# Fitting a minibinder to a nonpolar patch with a polar rim

How can a helix cover an oily surface while accommodating the charged groups beside it? The putative Se/S carrier protein-like domain-containing protein from Bacillota poses this problem where a helix meets its strands. Every structure and binding outcome here comes from computation rather than measurement.

Target sequence: MDYYLFAARSVTHAQRMERLLSDAGISAKIRRAGATITERGCGYTLEIPRRHAARAMQACRAGGVLPVKVLFVSDDGMQEVEL

Starting 67-residue minibinder: MSDKYSSEEKLEMLRGYVEKVRSGKGSPVESMQAIFRADQLFGDLKDDKDAEIRREAAIVHEKLFDQ

Here is the predicted structure of the unmutated complex.
């Protein structure tokens, strides 16, 4: 019930990350960000299972398309990962 | 990565971050931070002039994906 969100500033940014993740074998759907995340300039998110965290980050970095923010979601709420 | 660290220092830092992830002792937030840092360090070390550094960095970094 817990996962990471890779946040993007635009749908194009999110689509580029989605493609990189797909090429790495990770299926992640683009979702429209909630109001709190949107206020920080991040309109879209991709849900990343915890088990794929390392592979997802590697895929994005190798493709030169990094998330603008990473958040952790659990039953206790949402926490920003300070990078 | 910063130029203020030697290749050997970066490699030791990489080992530390990889161990933090693999140990599972940190929070999920700390784990993702360690993954991010390890990835940055590997990005520098994979193209290091010293072949032994490149080889060791690759071995250590691959441990993140050993599931």
């Amino acid at each position: 019930m817990d996962y990471y969100l890779f946040a993007a500033r635009s749908v194009t940014h999110a689509q580029r990350m989605e493609r990189l993740l797909s090429d790495a074998g990770i299926s992640a759907k683009i979702r429209r960000a909630g109001a709190t995340i949107t206020e920080r300039g991040c309109g879209y998110t991709l849900e990343i299972p915890r088990r794929h965290a390392a592979r997802a980050m590697q895929a994005c970095r190798a493709g030169g398309v990094l998330p603008v923010k990473v958040l952790f979601v659990s039953d206790d709420g949402m926490q920003e990962v300070e990078l | 990565m910063s130029d203020k660290y030697s290749s050997e220092e970066k490699l030791e830092m990489l080992r530390g971050y990889v161990e933090k992830v693999r140990s599972g002792k940190g929070s999920p937030v700390e784990s993702m931070q360690a993954i991010f840092r390890a990835d940055q360090l590997f990005g520098d070390l994979k193209d290091d002039k010293d072949a032994e550094i490149r080889r060791e960095a690759a071995i250590v970094h691959e441990k993140l994906f050993d599931q």

The target's Tyr4, Phe6, Ala53, Met57, Val70 and Val81 form a largely nonpolar patch, bordered by Gln58 and Arg61. The binder faces it with helix 2, which holds positions 28 to 42, and helix 3, which holds 61 to 65. Each step edits the parent, the best binder so far.

## Aspartate 39 to glutamate

Problem: What does lengthening this acid by one carbon do?

Solution: Predicted binding is stronger, and this variant becomes the parent. Aspartate touches target Gln58 and forms a salt bridge with Arg61, whereas glutamate lies against Met57 and Gln58. Packing by the longer chain may outweigh the lost ion pair.

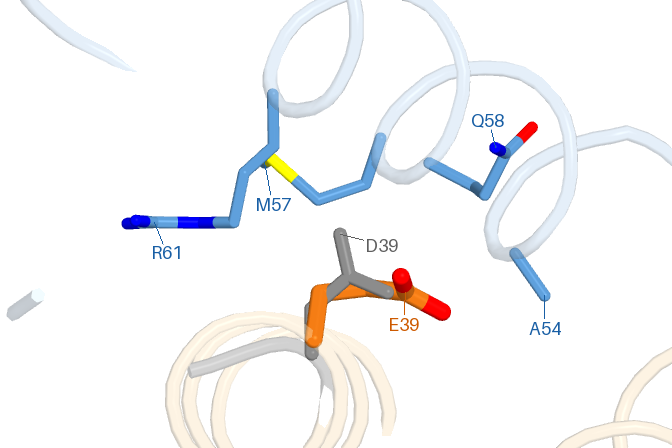
Aspartate 39 (gray) to glutamate (orange), with target Ala54, Met57, Gln58 and Arg61 (blue). Throughout, dashed lines are the polar contacts of just the one model drawn; the text follows the consensus of the predictions, so the two can differ.

## Phenylalanine 42 to tryptophan

Problem: Does a larger ring matter here?

Solution: Predicted binding is essentially unchanged, so the parent stays. Neither ring makes lasting contact with the target.

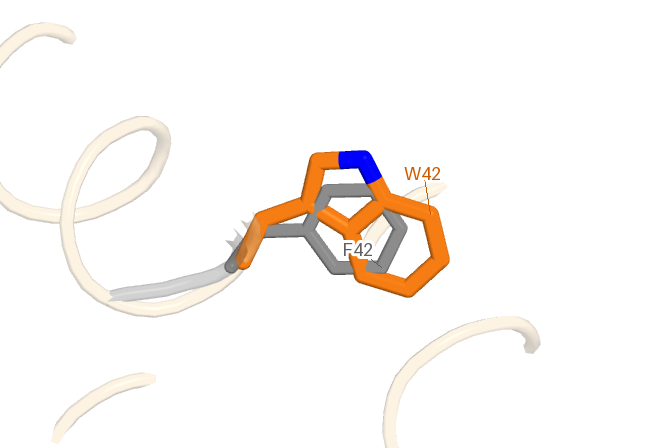
Phenylalanine 42 to tryptophan, with no target residue nearby.

## Valine 29 to phenylalanine, glutamate 39 to histidine, glutamine 40 to alanine

Problem: How do two new rings and a trimmed side chain fare?

Solution: The set is predicted to be very damaging. Phe29 adds target Phe72 and Glu80 to its neighbors, and His39 hydrogen-bonds to target Ala54 and Gln58, while Ala40 nearly loses target Arg61. With gains alongside that loss, the contacts do not readily explain the drop.

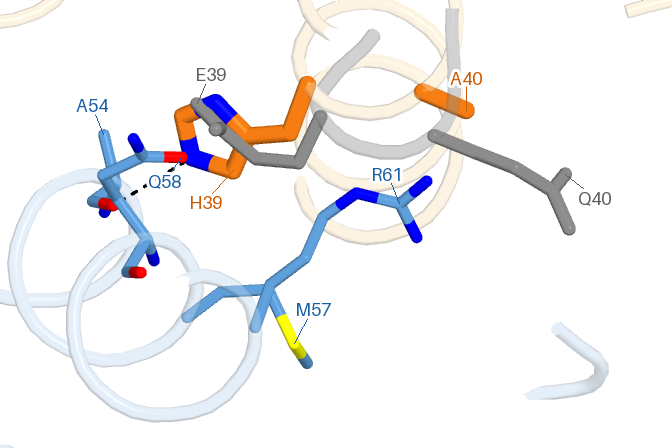
Glutamate 39 to histidine and glutamine 40 to alanine, beside target Ala54, Gln58 and Arg61.

## Valine 29 to alanine, methionine 32 to arginine

Problem: What follows from shrinking one nonpolar residue and charging another?

Solution: Predicted binding is far weaker, with no reliable bound arrangement. In the parent, Val29 meets target Gln79 and Val81, and Met32 nestles among target Tyr4, Phe6, Ala53, Val70 and Val81. Burying a charge there is probably costly, though the smaller residue 29 may contribute.

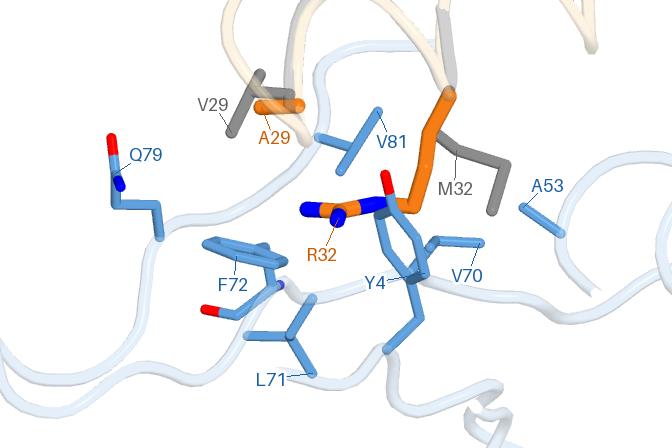
Valine 29 to alanine and methionine 32 to arginine, overlaid on the parent's pose near target Tyr4, Val70 and Val81.

## Serine 31 to threonine, glutamine 40 to glutamate, phenylalanine 42 to tryptophan

Problem: What do an added methyl, an acid and a larger ring do together?

Solution: They are predicted to be advantageous, and all three carry forward. As before, residue 31 grazes target Tyr4, residue 40 rests against target Arg61, and residue 42 has no steady partner. Attraction between Glu40 and the arginine is plausible but not isolated; Trp42 alone makes little difference.

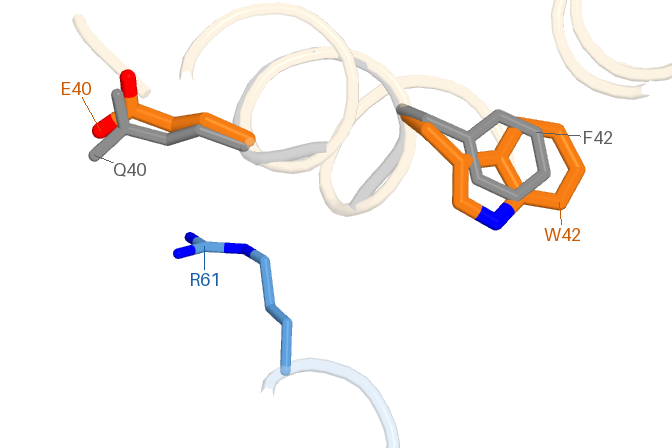
Glutamine 40 to glutamate and phenylalanine 42 to tryptophan, with target Arg61.

## Valine 29 to isoleucine, phenylalanine 36 to valine, glutamate 39 to isoleucine

Problem: How does the site respond to branched hydrocarbons?

Solution: They are predicted to be tolerated, and the parent stays. Ile29 loses target Gln79, Val36 keeps target Met57 and Leu83, and Ile39 reaches target Arg61 as Glu40 leaves it. Binder Leu64 gains target Ala54, so gains and losses may cancel.

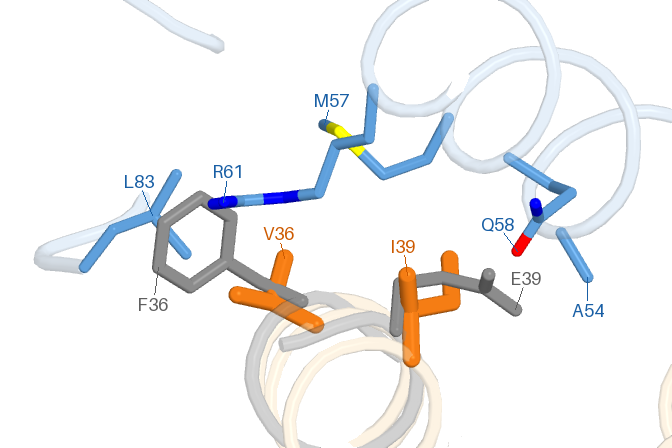
Phenylalanine 36 to valine and glutamate 39 to isoleucine, near target Met57, Arg61 and Leu83.

## Proline 28 to aspartate, glutamate 40 to proline, histidine 61 to tyrosine

Problem: What if proline changes places while helix 3 gains a phenol?

Solution: Predicted binding falls sharply, and the binder's placement becomes uncertain. The parent's Pro28 touches target Arg50 and Phe72, with a backbone hydrogen bond to Tyr4, while its His61 only brushes target Gln58. Losing that proline's packing may hurt, and Pro40 could distort the helix beside target Arg61.

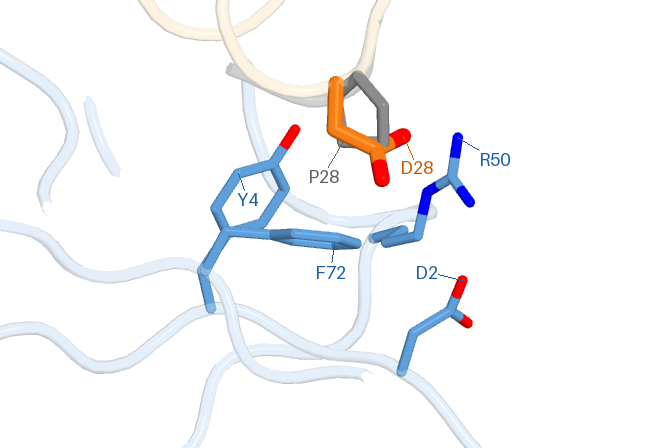
Proline 28 to aspartate, overlaid on the parent's pose near target Asp2, Tyr4, Arg50 and Phe72.

## Glutamine 33 to methionine, isoleucine 35 to serine, glutamate 39 to aspartate

Problem: Can polarity be redistributed along helix 2?

Solution: This version is predicted to be severely damaging and yields no dependable pose. In the parent, Gln33 hydrogen-bonds to the target's Glu82 backbone, and Ile35 covers target Ala53, Ala54 and Met57. Methionine cannot replace the amide, serine offers little nonpolar surface, and Asp39 reverses an earlier gain; each may contribute.

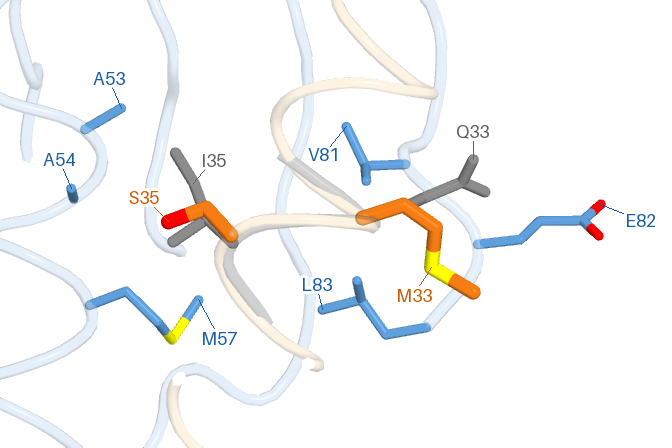
Glutamine 33 to methionine and isoleucine 35 to serine, overlaid on the parent's pose near target Ala53, Met57 and Glu82.

## Isoleucine 35 to leucine, glutamate 39 to methionine, glutamate 40 to arginine

Problem: What comes of swapping an isomer and replacing two acids?

Solution: Much weaker binding is predicted. Leu35 keeps the same partners, Met39 trades target Met57 for Arg61, and Arg40 scarcely reaches that arginine. Repulsion between the positive charges is one possible cause.

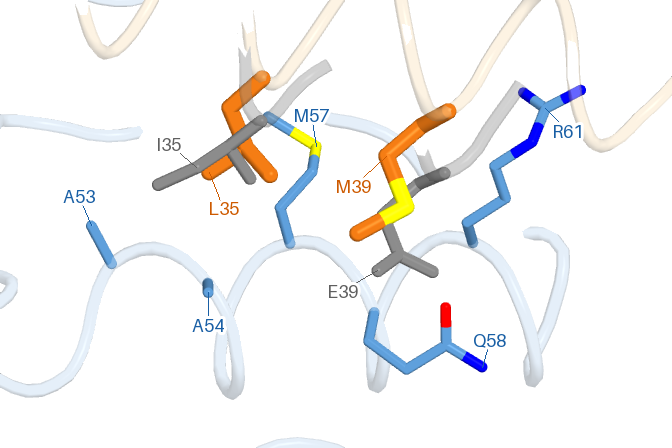
Isoleucine 35 to leucine and glutamate 39 to methionine, beside target Ala53, Met57 and Arg61.

## Proline 28 to serine, methionine 32 to alanine, phenylalanine 65 to methionine

Problem: How does a less bulky binding face fare?

Solution: Predicted binding is far weaker, without a trustworthy pose. Alanine probably leaves Met32's pocket underfilled. Also gone are the Pro28 ring and the Phe65 ring, which lies against target Ala54, Arg55 and Gln58 in the parent.

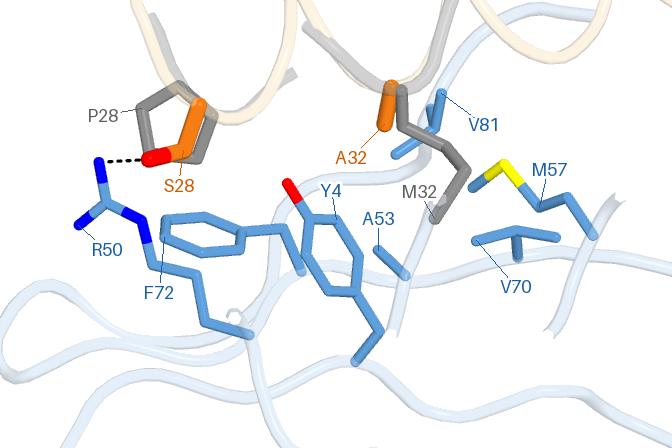
Proline 28 to serine and methionine 32 to alanine, with target Tyr4, Arg50, Val70 and Phe72.

## Valine 29 to leucine, leucine 64 to methionine

Problem: Does longer nonpolar reach change anything?

Solution: Predicted binding holds about level, and neither edit is kept. Leu29 adds target Phe72, and Met64 settles against target Ala54, which leucine only skims. These additions apparently count for little.

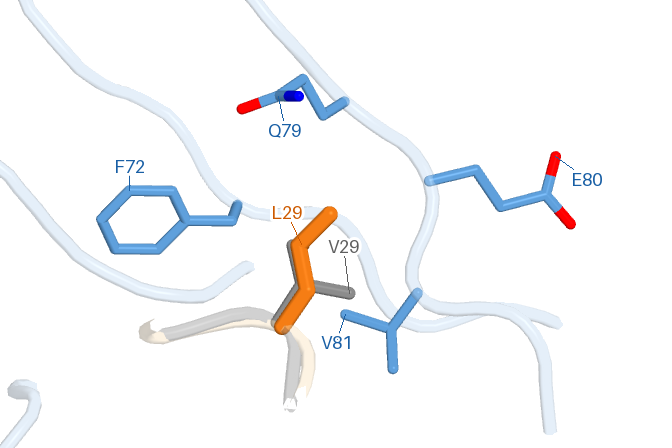
Valine 29 to leucine, near target Phe72, Gln79 and Val81.

## Methionine 32 to isoleucine, isoleucine 35 to leucine, phenylalanine 36 to isoleucine

Problem: Are nonpolar side chains interchangeable here?

Solution: These swaps are predicted to be highly damaging, leaving no convincing complex. The parent's trio spans the target patch from Tyr4 to Met57 and Leu83. All three replacements are hydrophobic, so shape probably matters too.

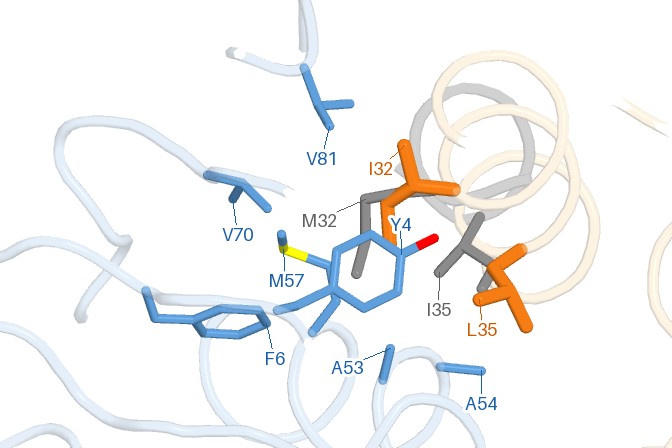
Methionine 32 to isoleucine and isoleucine 35 to leucine, among target Tyr4, Phe6, Met57 and Val70.

## Proline 28 to arginine, phenylalanine 65 to tryptophan

Problem: What does added bulk on both helices do?

Solution: Predicted binding weakens greatly, and the pose is unresolved. Arg28 would bring positive charge near target Arg50, while Trp65 might crowd the target helix around Ala54. Either could be responsible.

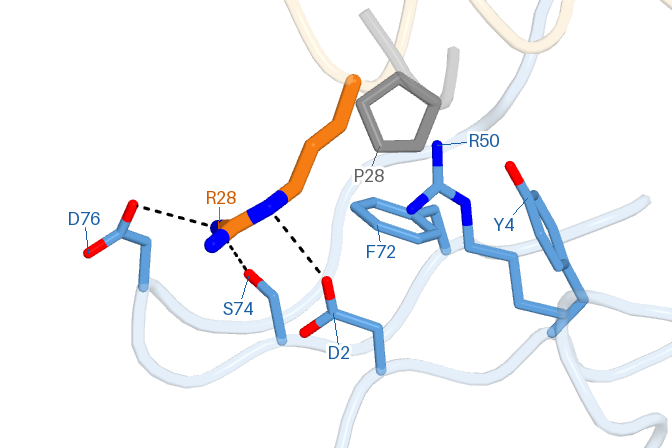
Proline 28 to arginine, overlaid on the parent's pose near target Tyr4, Arg50 and Phe72.

## Glutamate 39 to threonine, phenylalanine 65 to leucine

Problem: What does reduced bulk on both helices do?

Solution: Stronger binding is predicted, and both edits enter the parent. Thr39 keeps target Met57 and Gln58 and adds a hydrogen bond to Arg61, while Leu65 retains phenylalanine's partners. Binder Phe36 gains packing and a backbone hydrogen bond with target Arg61, and binder Leu64 meets target Ala54. Together, the smaller residues may let the helices sit closer.

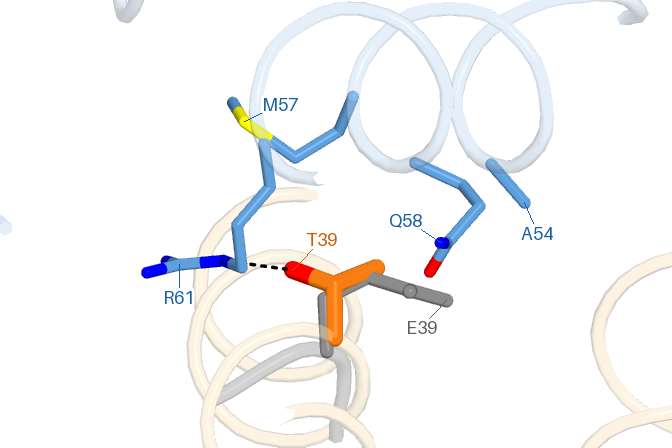
Glutamate 39 to threonine, beside target Met57, Gln58 and Arg61.

## Phenylalanine 36 to tyrosine

Problem: Does a hydroxyl on this ring matter?

Solution: It is predicted to be tolerated without benefit, so Phe36 stays. Both residues touch target Met57, Arg61 and Leu83 and make the same backbone hydrogen bond.

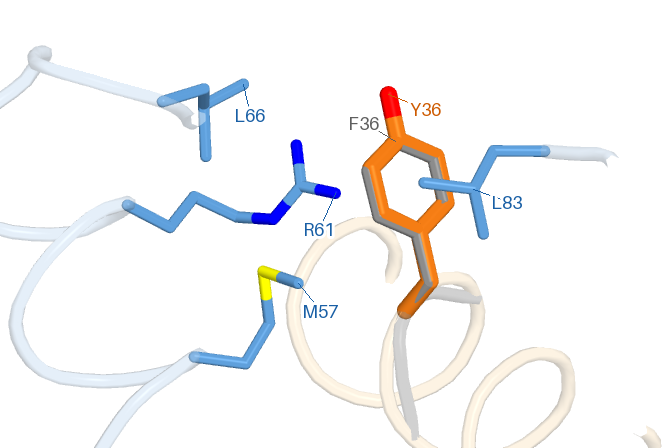
Phenylalanine 36 to tyrosine, with target Met57, Arg61 and Leu83.

## Isoleucine 35 to leucine, phenylalanine 36 to alanine, tryptophan 42 to arginine

Problem: What happens when a branch moves and two aromatics go?

Solution: Predicted binding is much weaker. Leu35 loses target Met57, and Ala36 loses target Arg61 and Leu83. Arg42 finds no steady partner, and binder Leu64 leaves target Ala54. Thinner packing is a likely cause, despite Thr39 now leaning on target Arg61.

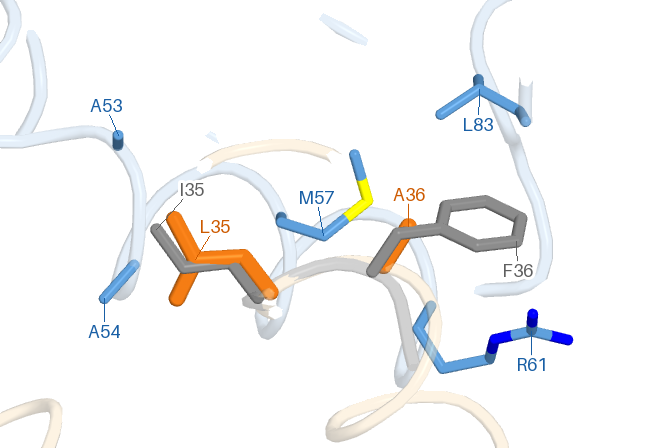
Isoleucine 35 to leucine and phenylalanine 36 to alanine, near target Met57, Arg61 and Leu83.

## Phenylalanine 36 to methionine, arginine 37 to leucine

Problem: Can two aliphatic chains replace a ring and a charge?

Solution: Predicted binding is about the same, so the parent stands. Met36 keeps target Met57, Leu83 and the backbone hydrogen bond, trading packing against Arg61 for Val70. Binder Leu37 and Gln33 now lean on target Leu83, and Thr39 on target Arg61, without evident net benefit.

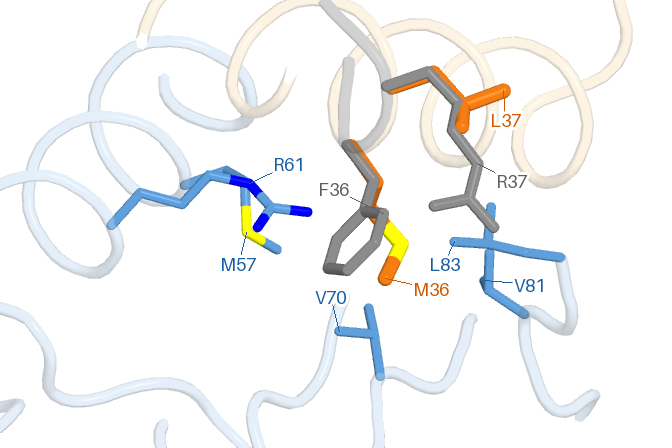
Phenylalanine 36 to methionine and arginine 37 to leucine, beside target Met57, Val70 and Leu83.

## What the target wants

The best design combines Thr31, Thr39, Glu40, Trp42 and Leu65. Its modelled interface is confident, and its predicted binding is far stronger than the starting design's.

Final sequence: MSDKYSSEEKLEMLRGYVEKVRSGKGSPVETMQAIFRATELWGDLKDDKDAEIRREAAIVHEKLLDQ

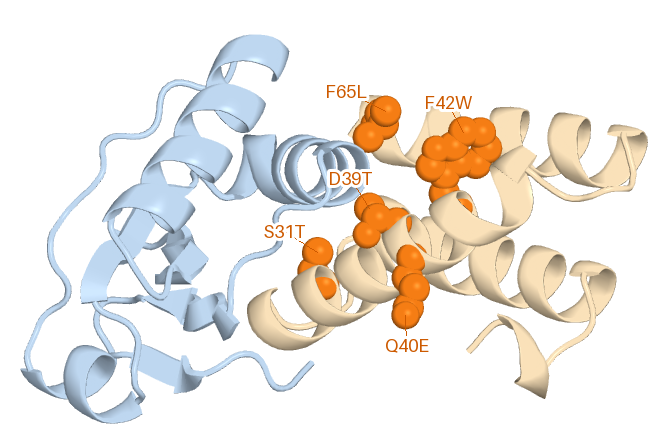
The final complex, with the target pale blue, the binder pale orange and side chains changed from the start as orange spheres.

The predictions favor a nonpolar core of binder Pro28, Met32 and Ile35, with Gln33 hydrogen-bonding to the target backbone. Every variant altering these fares much worse, although none changes just one residue. Position 36 seems to need enough hydrophobic bulk to bridge target Met57 and Leu83, but no ring, and position 29 accepts valine, isoleucine or leucine.

Along the rim, they favor binder Thr39 together with Leu65, and an acidic residue 40 beside target Arg61, while binder His61 and Leu64 meet target Gln58 and Ala54. They argue against charging or shrinking the core, placing proline within helix 2 at position 40, and facing the target's arginines with positive charge.